A binder for this site must cover nonpolar side chains interspersed with acidic, basic and amide groups, across a surface of helices, loops and strands. Burying the greasy parts is useful only if nearby polar groups keep access to water or find new partners. The target is a TNase-like domain-containing protein from Nostocales, and the binder is a helical miniprotein of 66 residues. Every structure and binding outcome described here is computed, not measured.

Target sequence: MPLSEDWTVASVADGDTITVKRDGETKKIRFCGIDAVEKQQKLGPQAKTYLQSLIDKGDGTVMVIPIEQDKYGRTVAEVFVKPRPGTPGYRSEEEIFLNGDMVRAGFARHYTRYSNNCPNKVVIEQSEQMAIASKAGVWNDPNAVPPWEFRKQKR

Starting binder sequence: MKDEEEFDEKMLEDLVDRAKKQPGKMSKRALRNMKRIMLEYAEKAGVSPEKIEKIEEKMEKLIRAA

Backbone model:
């Protein structure tokens, strides 16, 4: 069972990037295996708000399992939240897998090019299939552009 | 309606098959989260109670094995 590190979220940049702090140390976390809608895309604000709402269920504390460092100095990670006891809809011991849940809600896509090192890649893939089937988020918009294509158009 | 029930069965079977083929990397934490989401989705899609119970049983088996 991989060890996780508990961090306090200092800010949410967008649907797949957060800044965390612990004991004076600051890290920029990039969610492994997903690519969230960009801030300037149609659902950008909603993706950020949704991620913040998940983080809030654990009073701003996230559990980080680091995978690697990327070339921009970000820690690529799988990230979890443990909801406060008594949170509606969650049993004791249940955790939210933020990477997967952003995809299931349709605010991020599985980023197949970079997911091979993600231990829970299968969960991310399944989350995307569920989002497609339920027409969640971007899957309710036939004109939606993937974030990696959107970034090319903005160059 | 019929496609939705078939999709739910296929989604579960695909998850189970792929999880078994990814040795040593699946975590109980992520699987518990996926179980909750799949059960919620199956209930909203009107999947029969008998099939929902089988989904839960298979997911619990995966979680114990992870």
């Amino acid at each position: 069972m991989p060890l996780s590190e508990d961090w306090t979220v200092a800010s949410v940049a967008d649907g797949d990037t957060i800044t965390v702090k612990r004991d004076g140390e600051t890290k920029k976390i990039r969610f492994c295996g997903i690519d969230a809608v960009e801030k300037q895309q149609k659902l950008g604000p909603q993706a950020k708000t949704y991620l913040q709402s998940l983080i809030d269920k654990g009073d701003g504390t996230v559990m980080v399992i680091p995978i690697e460092q990327d070339k921009y100095g970000r820690t690529v990670a799988e990230v979890f939240v443990k909801p406060r006891p008594g949170t509606p809809g969650y049993r004791s011991e249940e955790e939210i897998f933020l990477n997967g849940d952003m995809v299931r809600a349709g605010f991020a896509r599985h980023y197949t090019r970079y997911s091979n090192n993600c231990p829970n890649k299968v969960v991310i893939e399944q989350s995307e299939q569920m989002a497609i089937a339920s027409k969640a988020g971007v899957w309710n918009d036939p004109n939606a552009v993937p974030p990696w294509e959107f970034r090319k158009q903005k160059r | 309606m019929k496609d939705e029930e078939e999709f739910d069965e296929k989604m579960l079977e695909d998850l189970v098959d792929r999880a078994k083929k990814q040795p040593g990397k699946m975590s109980k934490r992520a699987l518990r989260n996926m179980k909750r989401i799949m059960l919620e989705y199956a209930e909203k899609a009107g999947v029969s109670p008998e099939k929902i119970e089988k989904i839960e049983e298979k997911m619990e088996k995966l979680i114990r094995a992870a």

Each variant is built on the incumbent, the best design up to that point, and compared with it. Replacements always refer to the binder.

The first variant carries M26F, in the loop between the binder's first two helices, where methionine rests against target V122. Here the replacement is predicted to lower binding, and it is dropped. The variant cannot be placed reliably on the target, so its contacts are unknown. A rigid ring may fit less readily than a flexible methionine.

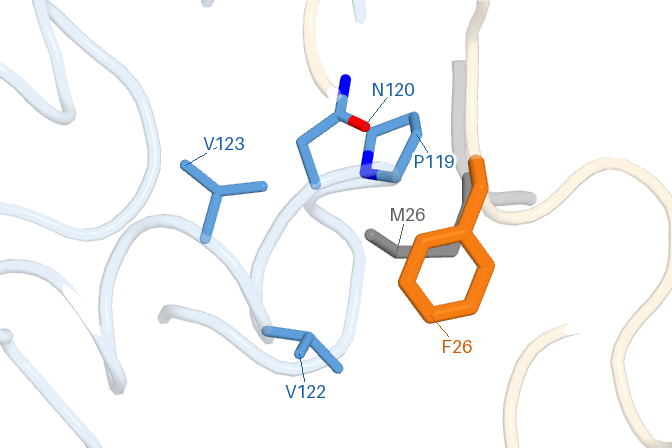
Close-up of M26F with target P119, N120, V122 and V123, showing the old side chain in gray, the new one in orange and target residues in blue. Each close-up shows one of several predicted models, with close polar atoms joined by dashes; only those that persist from model to model count as bonds in the text.

A30L enlarges a helix 2 alanine that nestles among target F80, F97 and N120. According to the prediction, this variant binds worse than the incumbent and is set aside. Its position on the target is uncertain. Leucine keeps the nonpolar character, which suggests that the difficulty is lack of room.

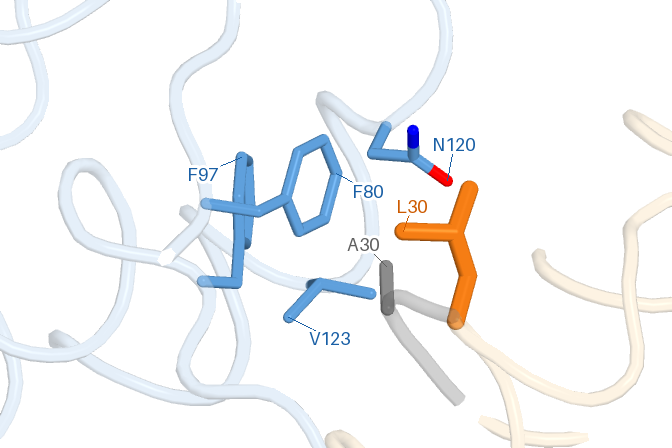
A30L shown with target F80, F97, N120 and V123.

R29W replaces a helix 2 arginine that hydrogen-bonds to target S4, lies against F80 and E95, and forms a salt bridge with E95. The modelled effect is strongly unfavorable, and the arginine stays. No dependable bound arrangement emerges. Tryptophan offers nonpolar surface but no positive charge, so it probably cannot serve both the aromatic and the acidic neighbor as arginine does.

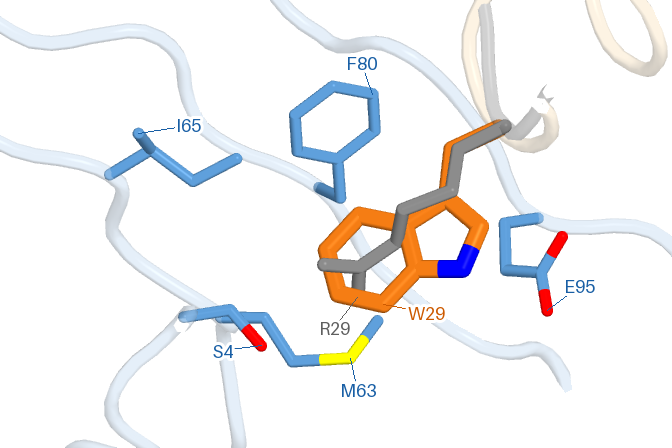
R29W shown with target S4, M63, I65, F80 and E95.

A30K puts lysine in place of the alanine beside target F80, F97 and N120. With it, the binder is predicted to underperform the incumbent by a wide margin, and alanine is kept. The binding geometry is unresolved. As with leucine, crowding is plausible, and burying a charge next to phenylalanines could add to the cost.

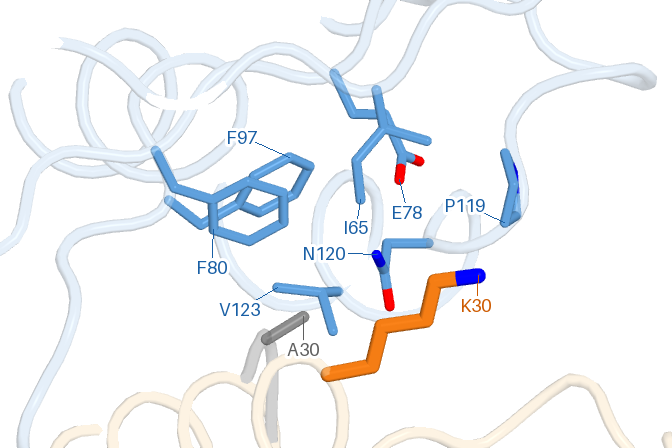
A30K shown with target residues including E78, F80, F97 and N120.

The next variant combines M11S, A30Y and I37E. M11, in helix 1, contacts target M130 and makes a backbone hydrogen bond with Q126; A30 sits by F80, F97 and N120; and I37, in helix 2, touches R104 and M130. The combination appears highly detrimental to predicted binding and is discarded. It yields no trustworthy complex, and no single replacement can be blamed. Tyrosine may crowd position 30, while the other two remove nonpolar cover from target M130.

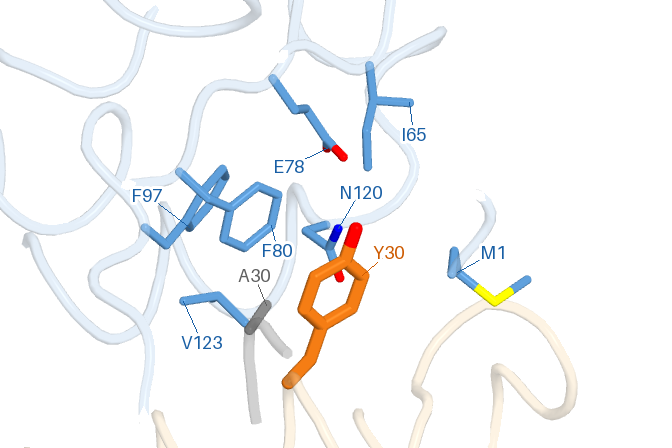
A30Y shown with target residues including I65, F80, F97 and N120.

N33S shortens a helix 2 asparagine that leans against target I96 and F97. Here the replacement raises predicted binding, and the variant becomes the incumbent. Serine stays against F97 and hydrogen-bonds to the backbone of target E95 and F97, although binder Q22 loses its contacts with P119 and V122. The short hydroxyl side chain probably meets the loop's backbone at a distance that the longer amide does not suit.

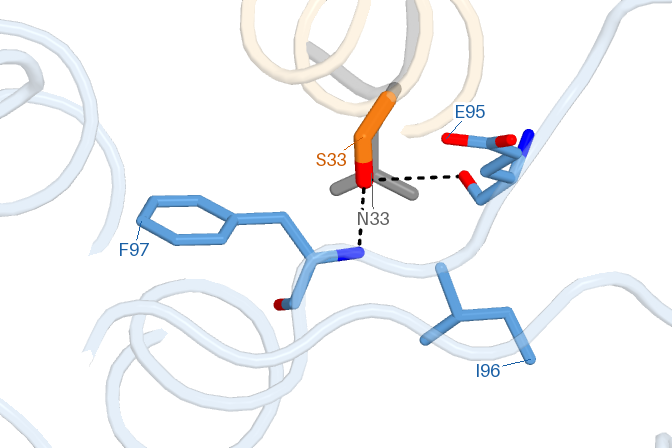
N33S shown with target E95, I96 and F97.

K35R exchanges one basic residue for another in helix 2, where the lysine has no persistent target contact in the incumbent. According to the prediction, this variant binds better, so it takes over, carrying both S33 and R35. Arginine forms salt bridges with target E93 and E94 while lying near the like-charged R91. Its broad guanidinium group can engage carboxylates from several directions, which seems to outweigh any repulsion.

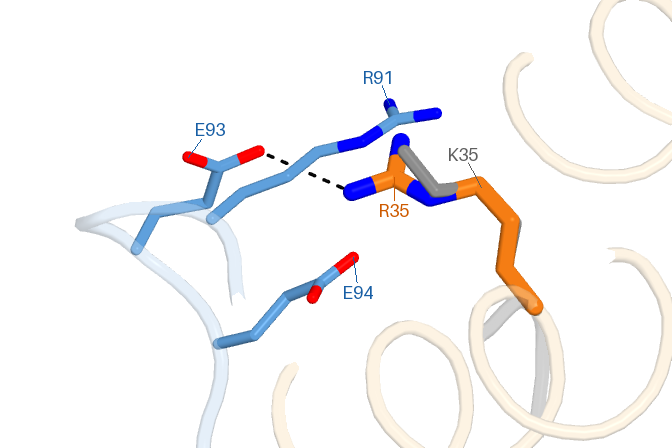
K35R shown with target R91, E93 and E94.

I37L changes the branching of the side chain that touches target R104 and M130. The computed effect on binding is negligible, and the incumbent stands. Leucine contacts D101 and R104, while both this position and binder Y41 lose touch with M130. One patch of contact seems to be traded for another of similar value.

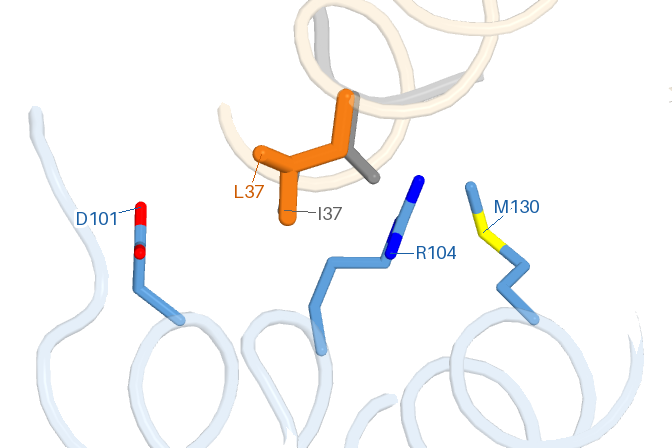
I37L shown with target D101, R104 and M130.

D14W, L15N and L31M are introduced together. In helix 1, D14 has no lasting target contact and L15 lies against target Q126; in helix 2, L31 only grazes V123. With these in place, the binder is predicted to underperform the incumbent, and none is retained. W14 and M31 find no stable partner, whereas N15 stays against Q126 and adds a backbone hydrogen bond with it. Binder Y41 gains contact with target A133, but M11 loses its hydrogen bond to Q126 and M34 parts from S127. Losing the nonpolar leucine at 15 may contribute, though the effects cannot be separated.

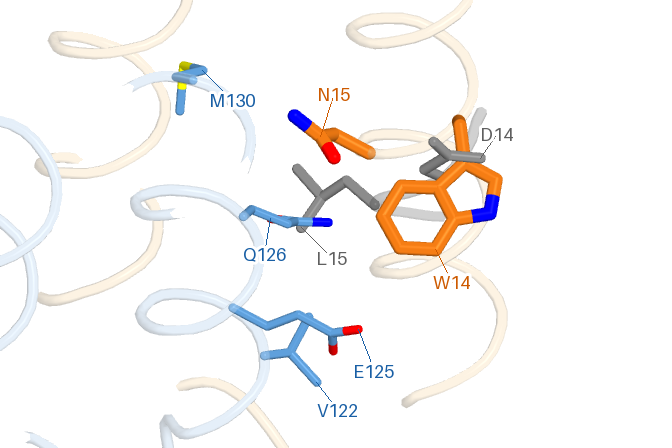
L15N and D14W shown with target V122, E125, Q126 and M130.

R35Y replaces the arginine that pairs with target E93 and E94 near R91. It appears severely detrimental to modelled binding and is rejected. Tyrosine makes no sustained target contact. Binder A30 gains contact with V123, but R32 leaves E93, M34 leaves S127, and R36 loses its salt bridge with D101. Removing the charge likely loosens this stretch of helix 2 from the acidic loop.

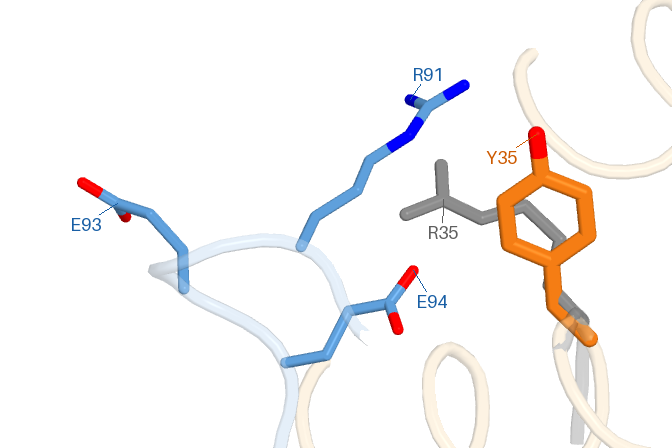
R35Y shown with target R91, E93 and E94.

Another variant joins R18Q, R36G and M38R. R18, in helix 1, touches target V122, pairs with E125 and hydrogen-bonds to Q126. In helix 2, R36 lies along Y90 and E94 and pairs with D101, while M38 rests on M130. Here the set keeps predicted binding steady, leaving the incumbent in place. Q18 retains only V122, G36 just brushes E94, and binder R35 loses its bridge to E94. However, R38 keeps M130 and hydrogen-bonds to Q126, and binder M11 and M26 gain contacts with Q126 and V123, respectively. The gains may offset the losses, or the lost salt bridges may be worth little.

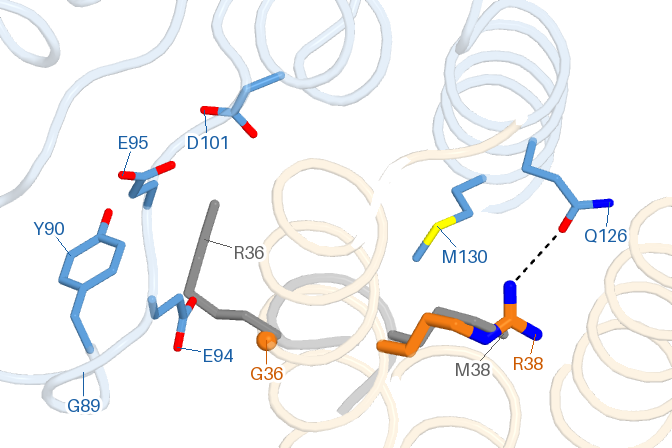
R36G and M38R shown with target residues including Y90, E94, D101, Q126 and M130.

L15E places an acid where leucine meets target Q126. According to the prediction, the variant binds worse than the incumbent, and leucine remains. Glutamate hydrogen-bonds to Q126 and touches Q129, and binder M26 reaches V123. Meanwhile binder R18 loses its bridge to E125, M11 its hydrogen bond to Q126, and M34 its contact with S127. Both variants with a polar residue at 15 fall short despite a new hydrogen bond, suggesting that leucine's nonpolar bulk is more useful here.

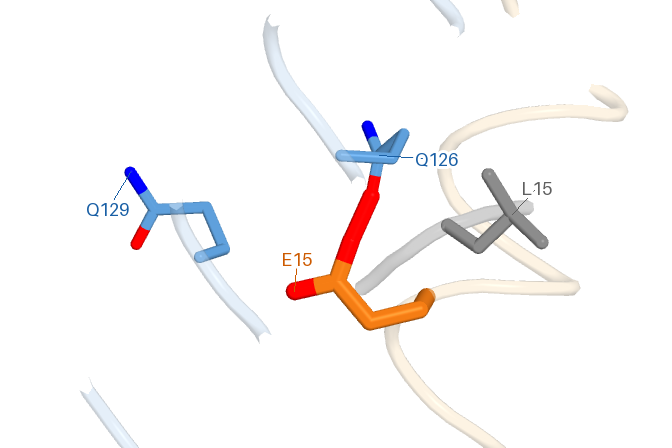
L15E shown with target Q126 and Q129, with the old binder superimposed on the new pose.

D14Y puts an aromatic ring in place of the aspartate that has no regular target partner. The modelled effect is essentially neutral, and it is not adopted. Tyrosine hydrogen-bonds to target E125 and lies against Q126, while binder F7 and M11 gain contacts with M130 and Q126, respectively. Against this, binder R18 approaches the like-charged target K121, M11 loses its hydrogen bond to Q126, and M34 leaves S127. These changes may roughly cancel.

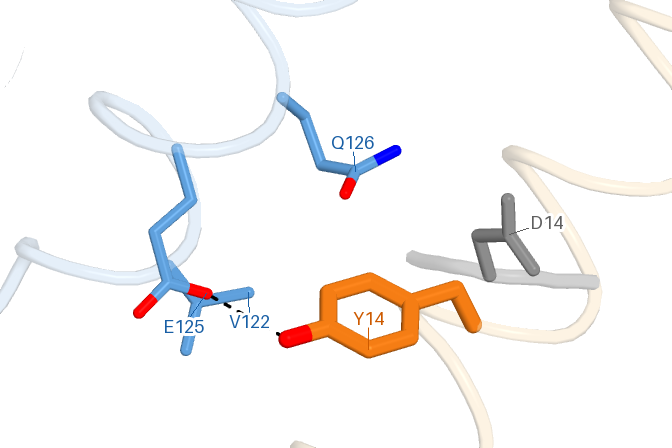
D14Y shown with target V122, E125 and Q126.

F7I trims the helix 1 phenylalanine that touches target A133. With isoleucine in place, the binder matches the incumbent in predicted binding, and phenylalanine is kept. Isoleucine makes no consistent contact with the target, so the contact with A133 probably contributes little.

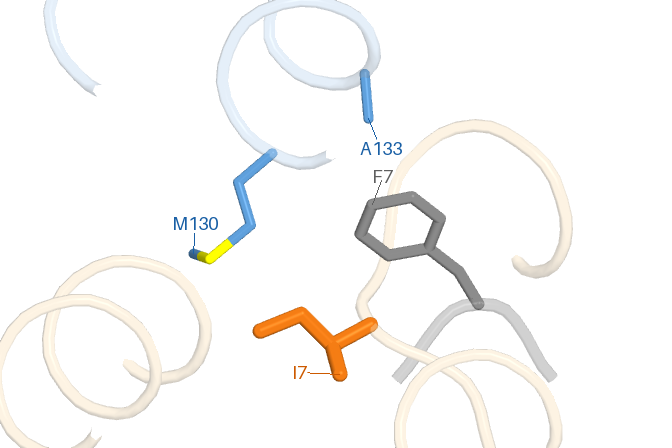
F7I shown with target M130 and A133.

R35D reverses the charge of the arginine that bridges to target E93 and E94 beside R91. It appears very detrimental to computed binding and is discarded. Aspartate finds no lasting partner, not even R91. Binder R32 loses E93, E56 in helix 3 loses its salt bridge with R91, and M11 loses its hydrogen bond to Q126. Repulsion from the glutamates is plausible, but the large drop with neutral tyrosine suggests that losing arginine is costly in itself.

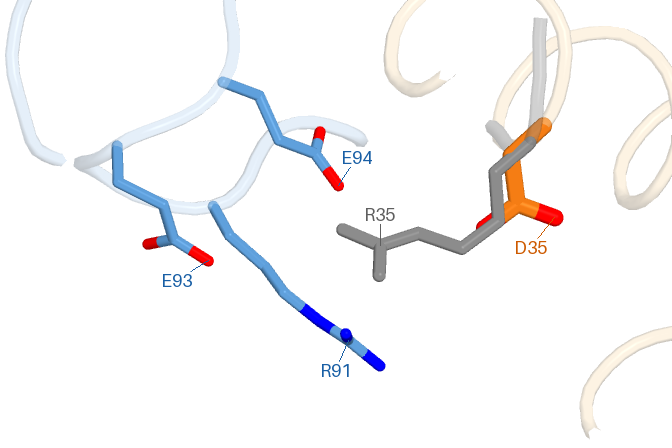
R35D shown with target R91, E93 and E94.

M34L, I37L and K44E are combined in helix 2. M34 contacts target V123, Q126 and S127, I37 touches R104 and M130, and K44 has no enduring target contact. Here the combination raises predicted binding and becomes the incumbent. L34 keeps V123 and Q126, L37 lies against D101 and R104, and E44 forms a salt bridge with R104, while binder M11 loses its hydrogen bond to Q126. Since I37L alone makes little difference, the new charge pair or the fit of L34 may be responsible, but neither is tested separately.

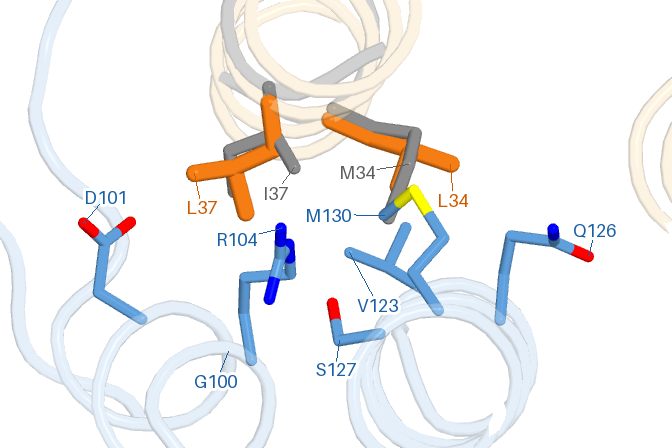
M34L and I37L shown with target residues including D101, R104, V123, Q126 and M130.

This variant is the best design overall, carrying N33S, M34L, K35R, I37L and K44E. It is predicted to bind far better than the starting design, and its interface is modelled with confidence.

Final binder sequence: MKDEEEFDEKMLEDLVDRAKKQPGKMSKRALRSLRRLMLEYAEEAGVSPEKIEKIEEKMEKLIRAA

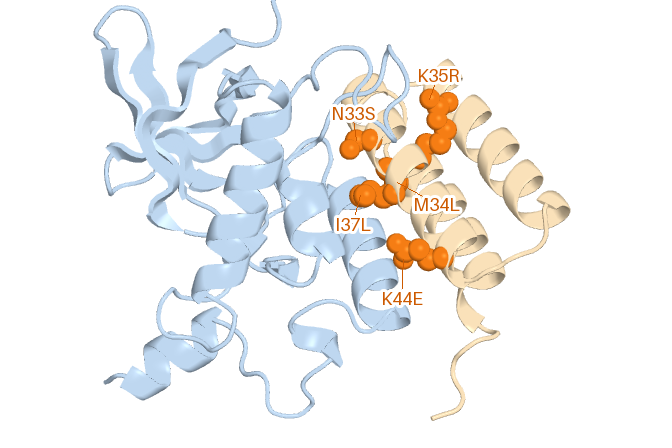
The whole final complex, with the target in pale blue, the binder in pale orange and side chains that differ from the start as orange spheres.

The predictions favor a binder whose second helix carries most of the interface, with small side chains where the approach is close: alanine at 30 against target F80, F97 and N120, and serine at 33 for the backbone of E95 and F97. They favor arginine at 29 and 35, facing target E95 and the E93 and E94 pair. Glutamate at 44 opposite target R104 and leucine at 34 and 37 are supported as a set. Along the target helix from V122 to S134, the favored design presents largely nonpolar side chains, including binder M11, L15, M26, L34, M38 and Y41. Positions 7 and 14 appear more tolerant, and extra contacts alone do not ensure better predicted binding. The changes to avoid are added bulk at 30, an aromatic ring at 26 or 29, a polar residue at 15, and loss of the positive charge at 35.